# Designing a minibinder against an acylphosphatase

The site on this acylphosphatase, from an unclassified Candidatus Kentron, posed a mixed chemical problem. Aromatic and aliphatic side chains lay beside charges of both signs, on a surface formed mostly by a helix and neighbouring loops. A binder had to cover the nonpolar parts without leaving polar groups cut off from water and unpaired.

Target sequence: MIISRRCFVSGRVQGVYFRASTHDKAAELGVSAQAVNLADGRVRVSIQGEAAQVALLERWLWEGPPLARVDHVECAEVAPPK

The starting design was a 90-residue minibinder: SREGETEEERRDREAMETAQDHFAQLLEALEAVRKDKGLTRAERRAKVQILQTYFRRALAKAKKKSAKAARWLLRKRPQFLRAVRKALAQ

This is the structural model for those sequences.
């Protein structure tokens, strides 16, 4: 079953190749992800895919790329994009 | 999703968009390293080495998907290397 999740990633997560690393990890896991920098310094990640693979990407968001320092990840299920 | 687009054209367009977006993010990360006056010389070198690895990975992924995207990244390599030198000079 395809689900849609939206996550907010806090920490030193902008300017550290976070969005590109998320895209690469999502492709590796077989899910879709769109990551954007927010004005408040967070990164918002929208994820679509099979529930198990989405959960794996969510777990990875707590690690991020080596240059990042991830302090918190908050995710919730949302309506699928149109 | 473009009307009339072949699968090959779609693959090239998507690979090109990814290459361009990831390249811009590499330059952004190198600029952040350049501007960070709190980094030691060793920390600066380590962060730049990670970003050089990311450029090589981006090129490798582009080569698997689209010759056009790979050629675009190769043409940008001098710009990338200039940004590396600037980041290390601090």
């Amino acid at each position: 079953m395809i689900i849609s999740r939206r996550c907010f990633v806090s920490g030193r997560v902008q300017g550290v190749y976070f969005r590109a690393s998320t895209h690469d990890k999502a492709a590796e896991l077989g899910v879709s992800a769109q990551a954007v920098n927010l004005a408040d310094g967070r990164v918002r990640v929208s994820i679509q895919g099979e529930a198990a693979q989405v959960a794996l990407l969510e777990r990875w968001l707590w690690e991020g790329p080596p240059l990042a320092r991830v302090d918190h990840v908050e995710c919730a299920e949302v309506a699928p994009p149109k | 999703s473009r009307e009339g687009e072949t699968e090959e054209e779609r693959r090239d367009r998507e690979a090109m968009e990814t290459a361009q977006d990831h390249f811009a993010q590499l330059l952004e990360a190198l600029e952040a390293v350049r501007k960070d006056k709190g980094l030691t010389r060793a920390e600066r070198r380590a962060k730049v080495q990670i970003l050089q690895t990311y450029f090589r990975r981006a090129l490798a992924k582009a080569k698997k998907k689209s010759a056009k995207a790979a050629r675009w990244l190769l043409r940008k390599r001098p710009q990338f290397l200039r940004a590396v030198r600037k980041a290390l000079a601090q």

All structures and outcomes described here were computed, and none was measured.

In the starting model, the binder's first helix set His22, Gln25, Leu26 and Glu28 against the target stretch from Gly15 to His23. Its second helix placed Lys47 and Leu51 on target Leu67, and Tyr54 on target Tyr17. Each candidate was made from the current lead, initially this design, and compared with it. All substitutions were in the binder.

Candidate 1. Ala29Ser, in the first helix, was predicted to weaken binding. The alanine had only grazed target Gly15 and Tyr17, whereas the serine formed a hydrogen bond to the backbone of Tyr17. Elsewhere, binder His22 lost its packing against target His23. The new bond may have been too little to repay that loss and the cost of stripping water from a hydroxyl, and the substitution was dropped.

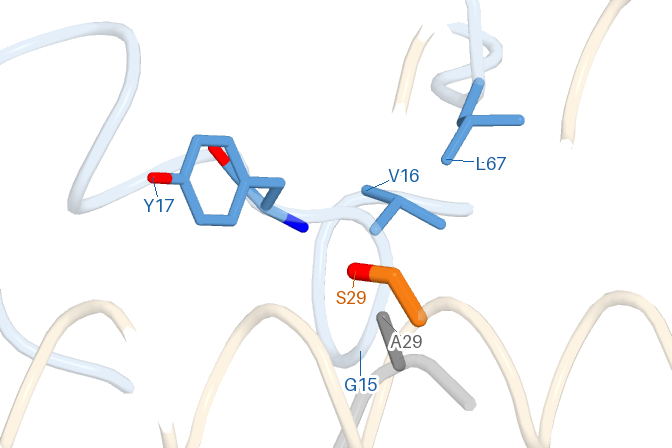
Ala29Ser near target Gly15, Val16, Tyr17 and Leu67, with the old side chain in gray, the new one in orange and target residues in blue. Only one of the repeated predictions is pictured each time, with dashes for its possible hydrogen bonds; the description keeps to bonds found in a majority of the models.

Candidate 2. With Leu26Glu in the first helix and Lys61Glu in the second, predicted affinity fell. Glu26 still lay against target Tyr17 and added a hydrogen bond to it, while binder His22 gained one to target Asp24. Lys61 had brushed Asp24, but Glu61 found no lasting partner. Partly burying a carboxylate at position 26 or putting a negative charge near Asp24 could each have been costly, but the effects could not be separated. Neither substitution was kept.

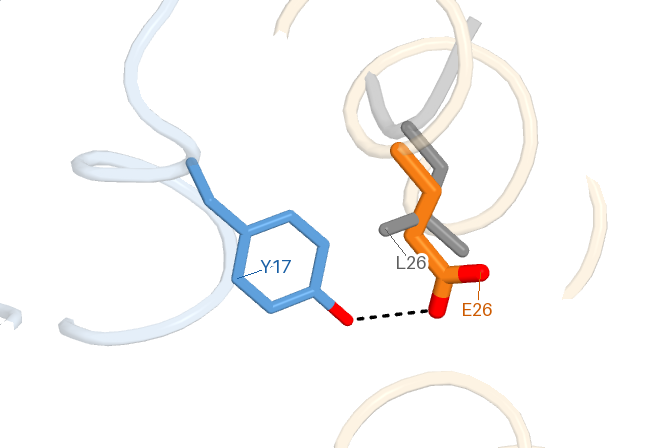
Leu26Glu beside target Tyr17.

Candidate 3. Gln25Leu, in the first helix, was predicted to weaken binding greatly. The glutamine had rested against target Tyr17, Arg19 and Ala20 and made a hydrogen bond to the backbone of Ala20. The leucine variant could not be placed reliably on the target, so its contacts were unknown. Leucine has no side-chain amide, which suggested that this hydrogen bond had helped to anchor the helix. Gln25 stayed.

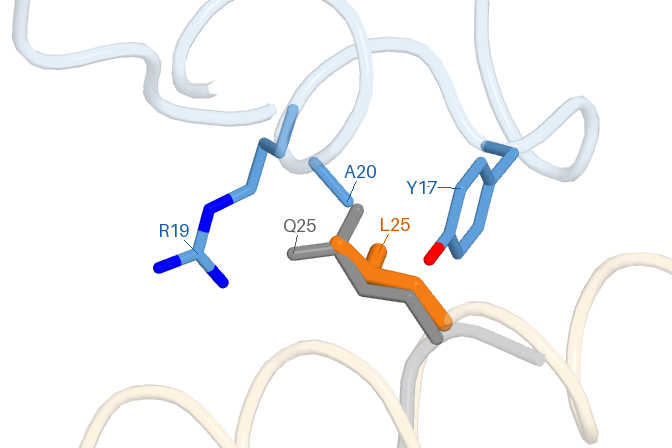
Gln25Leu with target Tyr17, Arg19 and Ala20.

Candidate 4. Lys63Arg, in the second helix, left predicted affinity essentially unchanged. Neither side chain made a persistent contact with the target, and both carried a positive charge, so the exchange probably altered little at the interface. It was not carried forward.

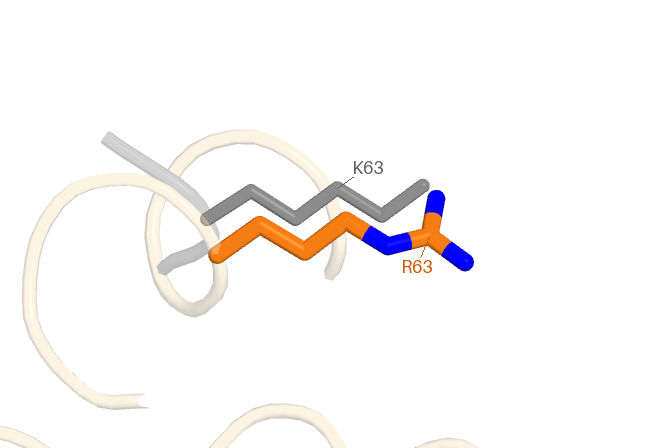
Lys63Arg, with no target residue near enough to be drawn.

Candidate 5. Predicted affinity fell sharply with His22Leu, in the first helix. Histidine had lain against target Tyr17, Ala20 and His23, and leucine retained only Ala20. Binder Asp21 gained a salt bridge to target Arg19, and binder Lys47 was no longer close to the like charge of target Arg12, but these changes did not compensate. A flat ring with polar groups appeared to suit this part of the surface better than a branched hydrocarbon. The lead kept His22.

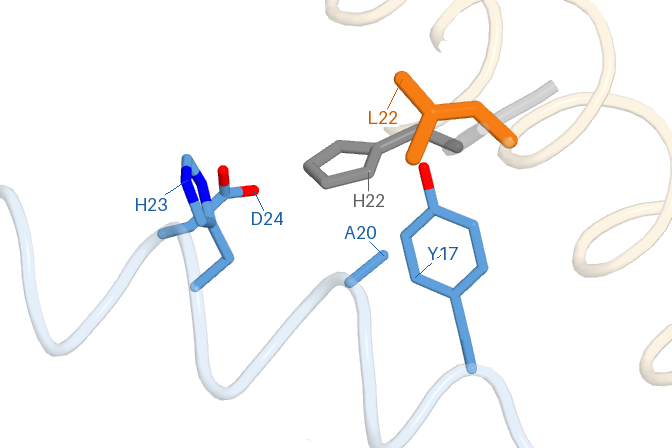
His22Leu among target Tyr17, Ala20, His23 and Asp24.

Candidate 6. Thr18Lys, a turn earlier in the same helix, was predicted to weaken binding and was set aside. Threonine had made glancing contact with target His23, while lysine held no steady contact, and binder His22 also lost its packing on His23. Although position 18 was peripheral, the longer, charged side chain may have disturbed the fit around that target histidine.

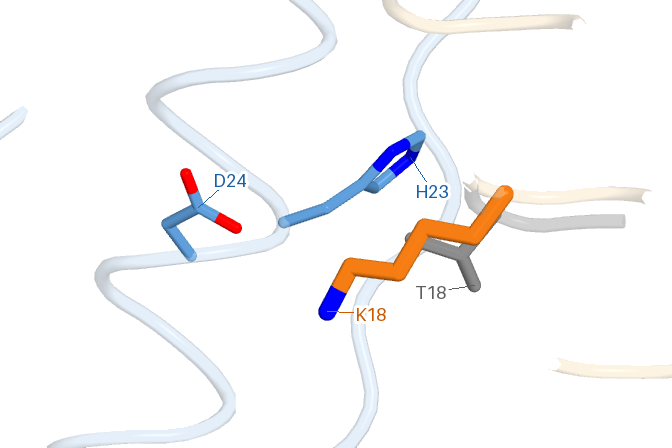
Thr18Lys near target His23 and Asp24.

Candidate 7. Leu51Phe, in the second helix, caused a large fall in predicted affinity. Both side chains sat against target Leu67, so the contacts did not explain the result. One possibility was that the larger, rigid ring fitted poorly in a space suited to leucine, despite being similarly hydrophobic. Leu51 was retained.

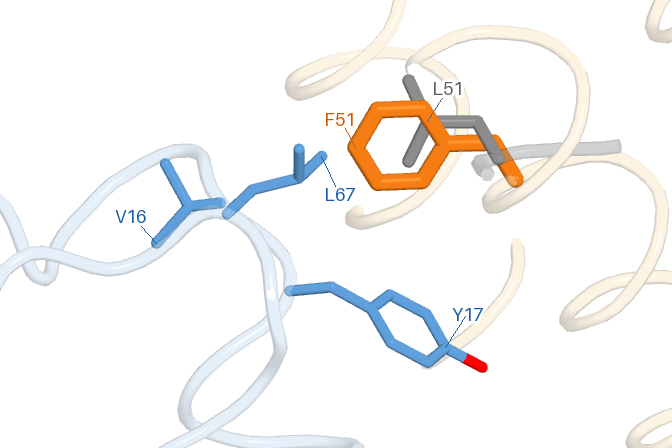
Leu51Phe with target Val16, Tyr17 and Leu67.

Candidate 8. Lys61Arg, also in the second helix, was predicted to weaken binding. Where lysine had only just reached target Asp24, arginine formed a salt bridge with it. That apparent gain left the outcome unexplained, although a salt bridge at the edge of an interface can return less than it costs to desolvate and immobilize the side chains. The lead kept its lysine.

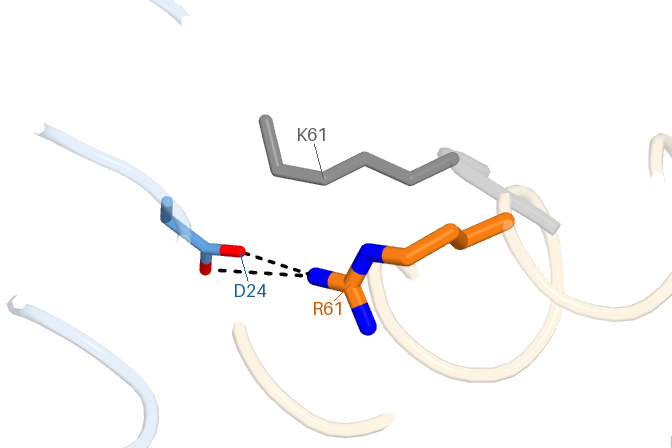
Lys61Arg beside target Asp24.

Candidate 9. With Gln25Met, predicted affinity fell steeply. No dependable arrangement of the complex emerged to compare with glutamine's contacts at target Tyr17, Arg19 and Ala20. Methionine is unbranched and close to glutamine in length, but its side chain cannot donate a hydrogen bond to the Ala20 backbone. Taken with Gln25Leu, this pointed to a need for the amide as well as a suitable shape. The starting design remained the current lead.

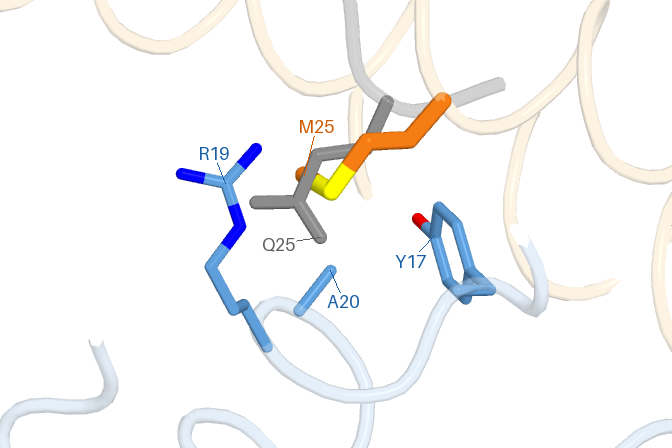
Gln25Met with target Tyr17, Arg19 and Ala20.

Candidate 10. Leu26Ala made no appreciable difference to predicted affinity. Alanine still touched target Tyr17, as leucine had, which implied that the outer part of the leucine side chain gave little net benefit. The smaller residue was tolerated, but Leu26 remained in the lead.

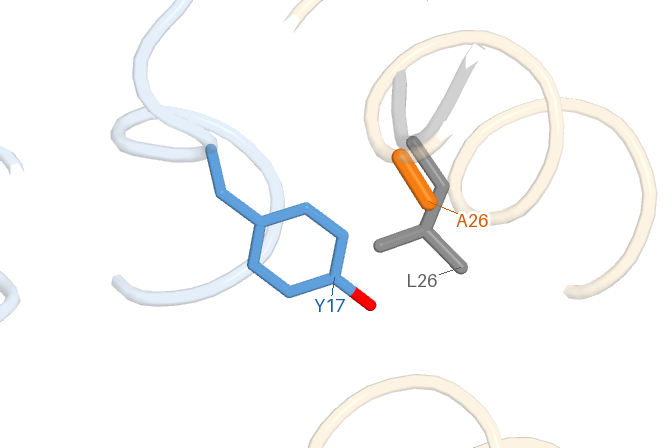
Leu26Ala beside target Tyr17.

Candidate 11. Glu28Asn, in the first helix, was predicted to weaken binding markedly and was discarded. Glutamate had packed against target Gly15 and formed a salt bridge with target Arg19. The shorter, neutral asparagine lost the bridge and only skimmed Gly15. Binder Asp21 paired with Arg19 instead, without rescuing the design, so the placement of the acid and its packing against the loop probably mattered along with its charge.

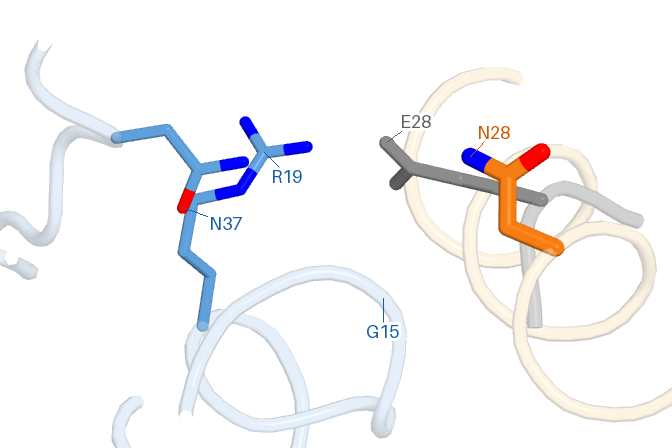
Glu28Asn near target Gly15, Arg19 and Asn37.

Candidate 12. Tyr54Phe, in the second helix, was predicted to strengthen binding. The ring kept its contact with target Tyr17 and now also lay against target Pro66. Removing the hydroxyl plausibly let it settle against the nonpolar proline without burying a polar group. This candidate became the current lead.

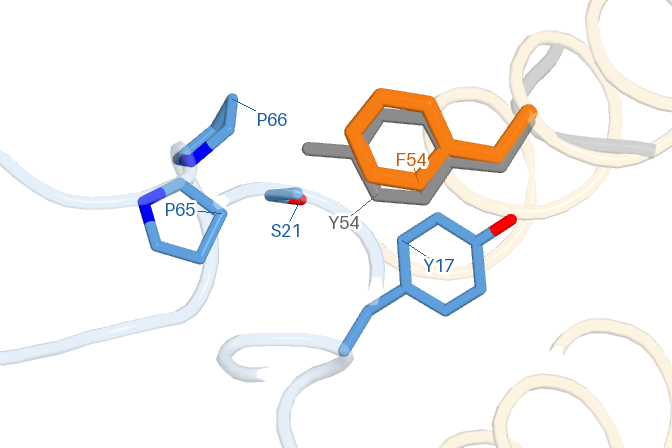
Tyr54Phe with target Tyr17, Ser21, Pro65 and Pro66.

Candidate 13. Predicted affinity rose with His22Tyr. In the current lead, histidine had contacted target Tyr17 and Ala20. Tyrosine preserved these contacts, extended the packing to target Asp24, and formed hydrogen bonds to Asp24 and the Ala20 backbone, although binder Ala29 lost its packing on target Val16. The longer aromatic side chain seemed to retain the flat surface that leucine lacked while bringing a hydroxyl within reach of polar partners. The new lead carried Tyr22 and Phe54.

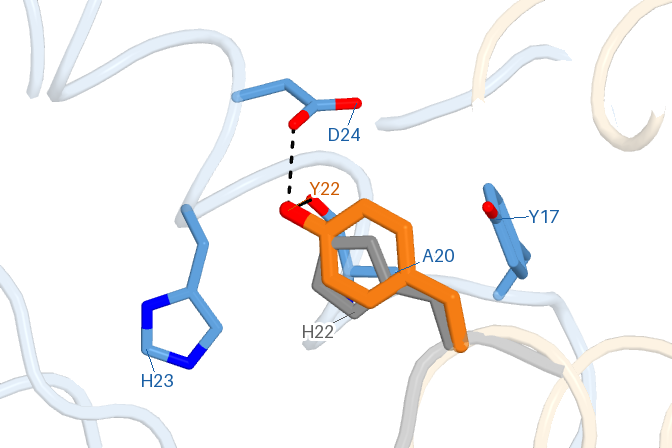
His22Tyr among target Tyr17, Ala20, His23 and Asp24.

Candidate 14. Tyr22His and Ala32Asn, both in the first helix, were together predicted to strengthen binding. The restored histidine lay against target Tyr17, Ala20 and His23, giving up tyrosine's hydrogen bonds and its packing on Asp24. Ala32 had scarcely reached target Gly15, whereas Asn32 formed a hydrogen bond to its backbone, which glycine leaves unusually accessible. This design differed from candidate 12 only by Asn32 and surpassed the design that had displaced it, so the asparagine appeared beneficial. Whether the return to histidine helped or hurt was unknown, since Tyr22 was never paired with Asn32. The lead now carried His22, Asn32 and Phe54.

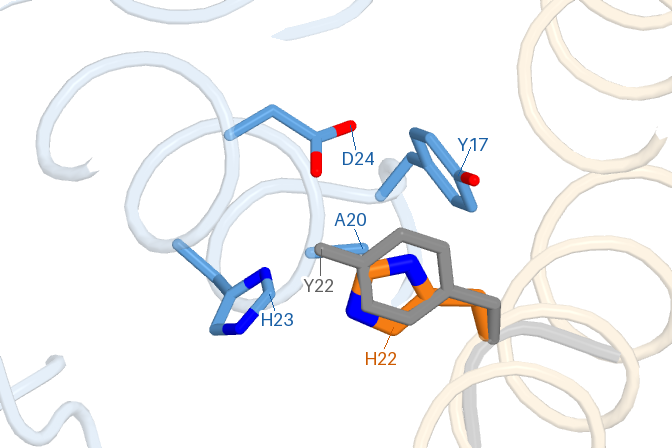
Tyr22His among target Tyr17, Ala20, His23 and Asp24.

Candidate 15. Ala29Gln brought a steep fall in predicted affinity and was not kept. In the current lead, the alanine methyl group sat against target Val16, but with glutamine the binding geometry was too uncertain to interpret. Together with the serine result, this suggested a close approach to the target loop, with little tolerance for added bulk or polarity.

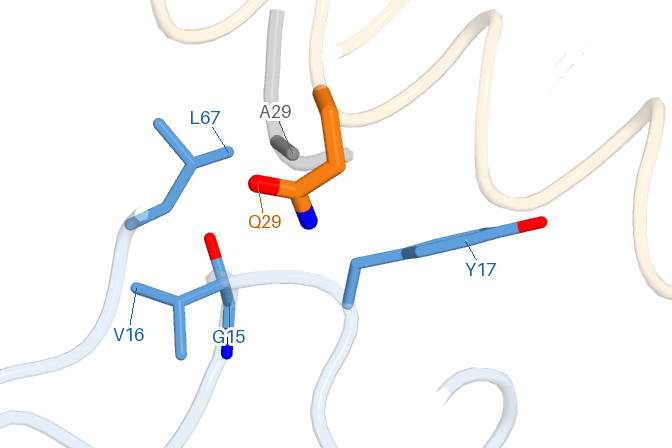
Ala29Gln near target Gly15, Val16, Tyr17 and Leu67.

Candidate 16. Leu26Phe was predicted to weaken binding severely. Phenylalanine contacted target Tyr17 as leucine had, but binder His22 lost its packing on Tyr17, and binder Lys61 lost its packing on target Asp24. Because alanine had been tolerated here, the likeliest reading was that the bulky ring crowded its neighbours and shifted their contacts. The lead was unchanged.

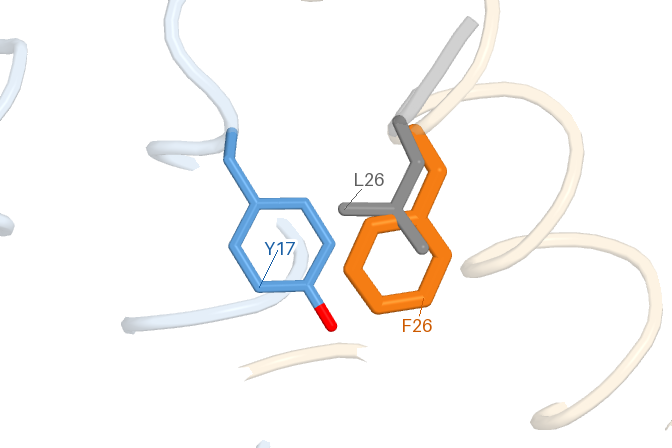
Leu26Phe beside target Tyr17.

The best design overall was candidate 14, which differed from the start by Ala32Asn and Tyr54Phe. Its predicted affinity was far higher than that of the starting design, and its interface was modelled with confidence.

Final sequence: SREGETEEERRDREAMETAQDHFAQLLEALENVRKDKGLTRAERRAKVQILQTFFRRALAKAKKKSAKAARWLLRKRPQFLRAVRKALAQ

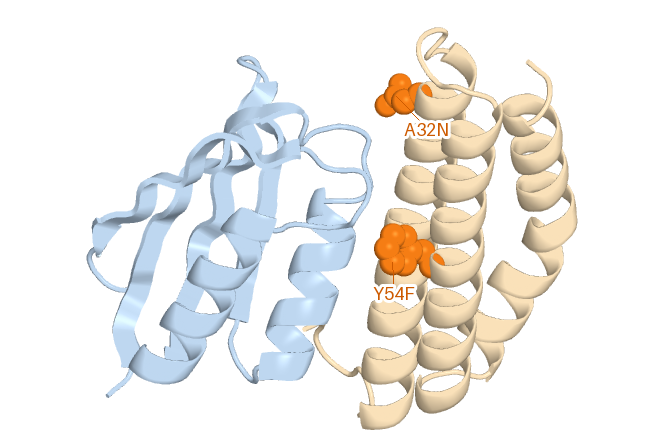
The whole final complex, with the target in pale blue, the binder in pale orange and the side chains that differ from the start as orange spheres.

On the binder's first helix, the predictions favored well-placed polar groups around target Tyr17: a Gln25 amide for the Ala20 backbone, a Glu28 carboxylate for Arg19 and an Asn32 amide for the Gly15 backbone. Position 22 called for a ring with polar character, with tyrosine ahead of histidine in the one direct comparison. Position 29 did best as alanine, and position 26 accepted either leucine or alanine.

On the second helix, they favored a nonpolar face, with binder Phe54 against target Tyr17 and Pro66 and binder Leu51 against target Leu67. Binder Ile50 and Lys47 also met Leu67 in the final model, and Ile50 reached Pro66, but neither was varied. Lysine was preferred to arginine at position 61, where it formed a salt bridge with target Asp24 in the final model.

The predictions argued against aliphatic replacements at binder positions 22 and 25, loss of the acid at 28, phenylalanine at 26 or 51, lysine at 18 and larger polar residues at 29. An added hydrogen bond or salt bridge did not by itself ensure higher predicted affinity, and the substitutions that lasted were modest ones that reached more of the target's loops while leaving the central contacts in place.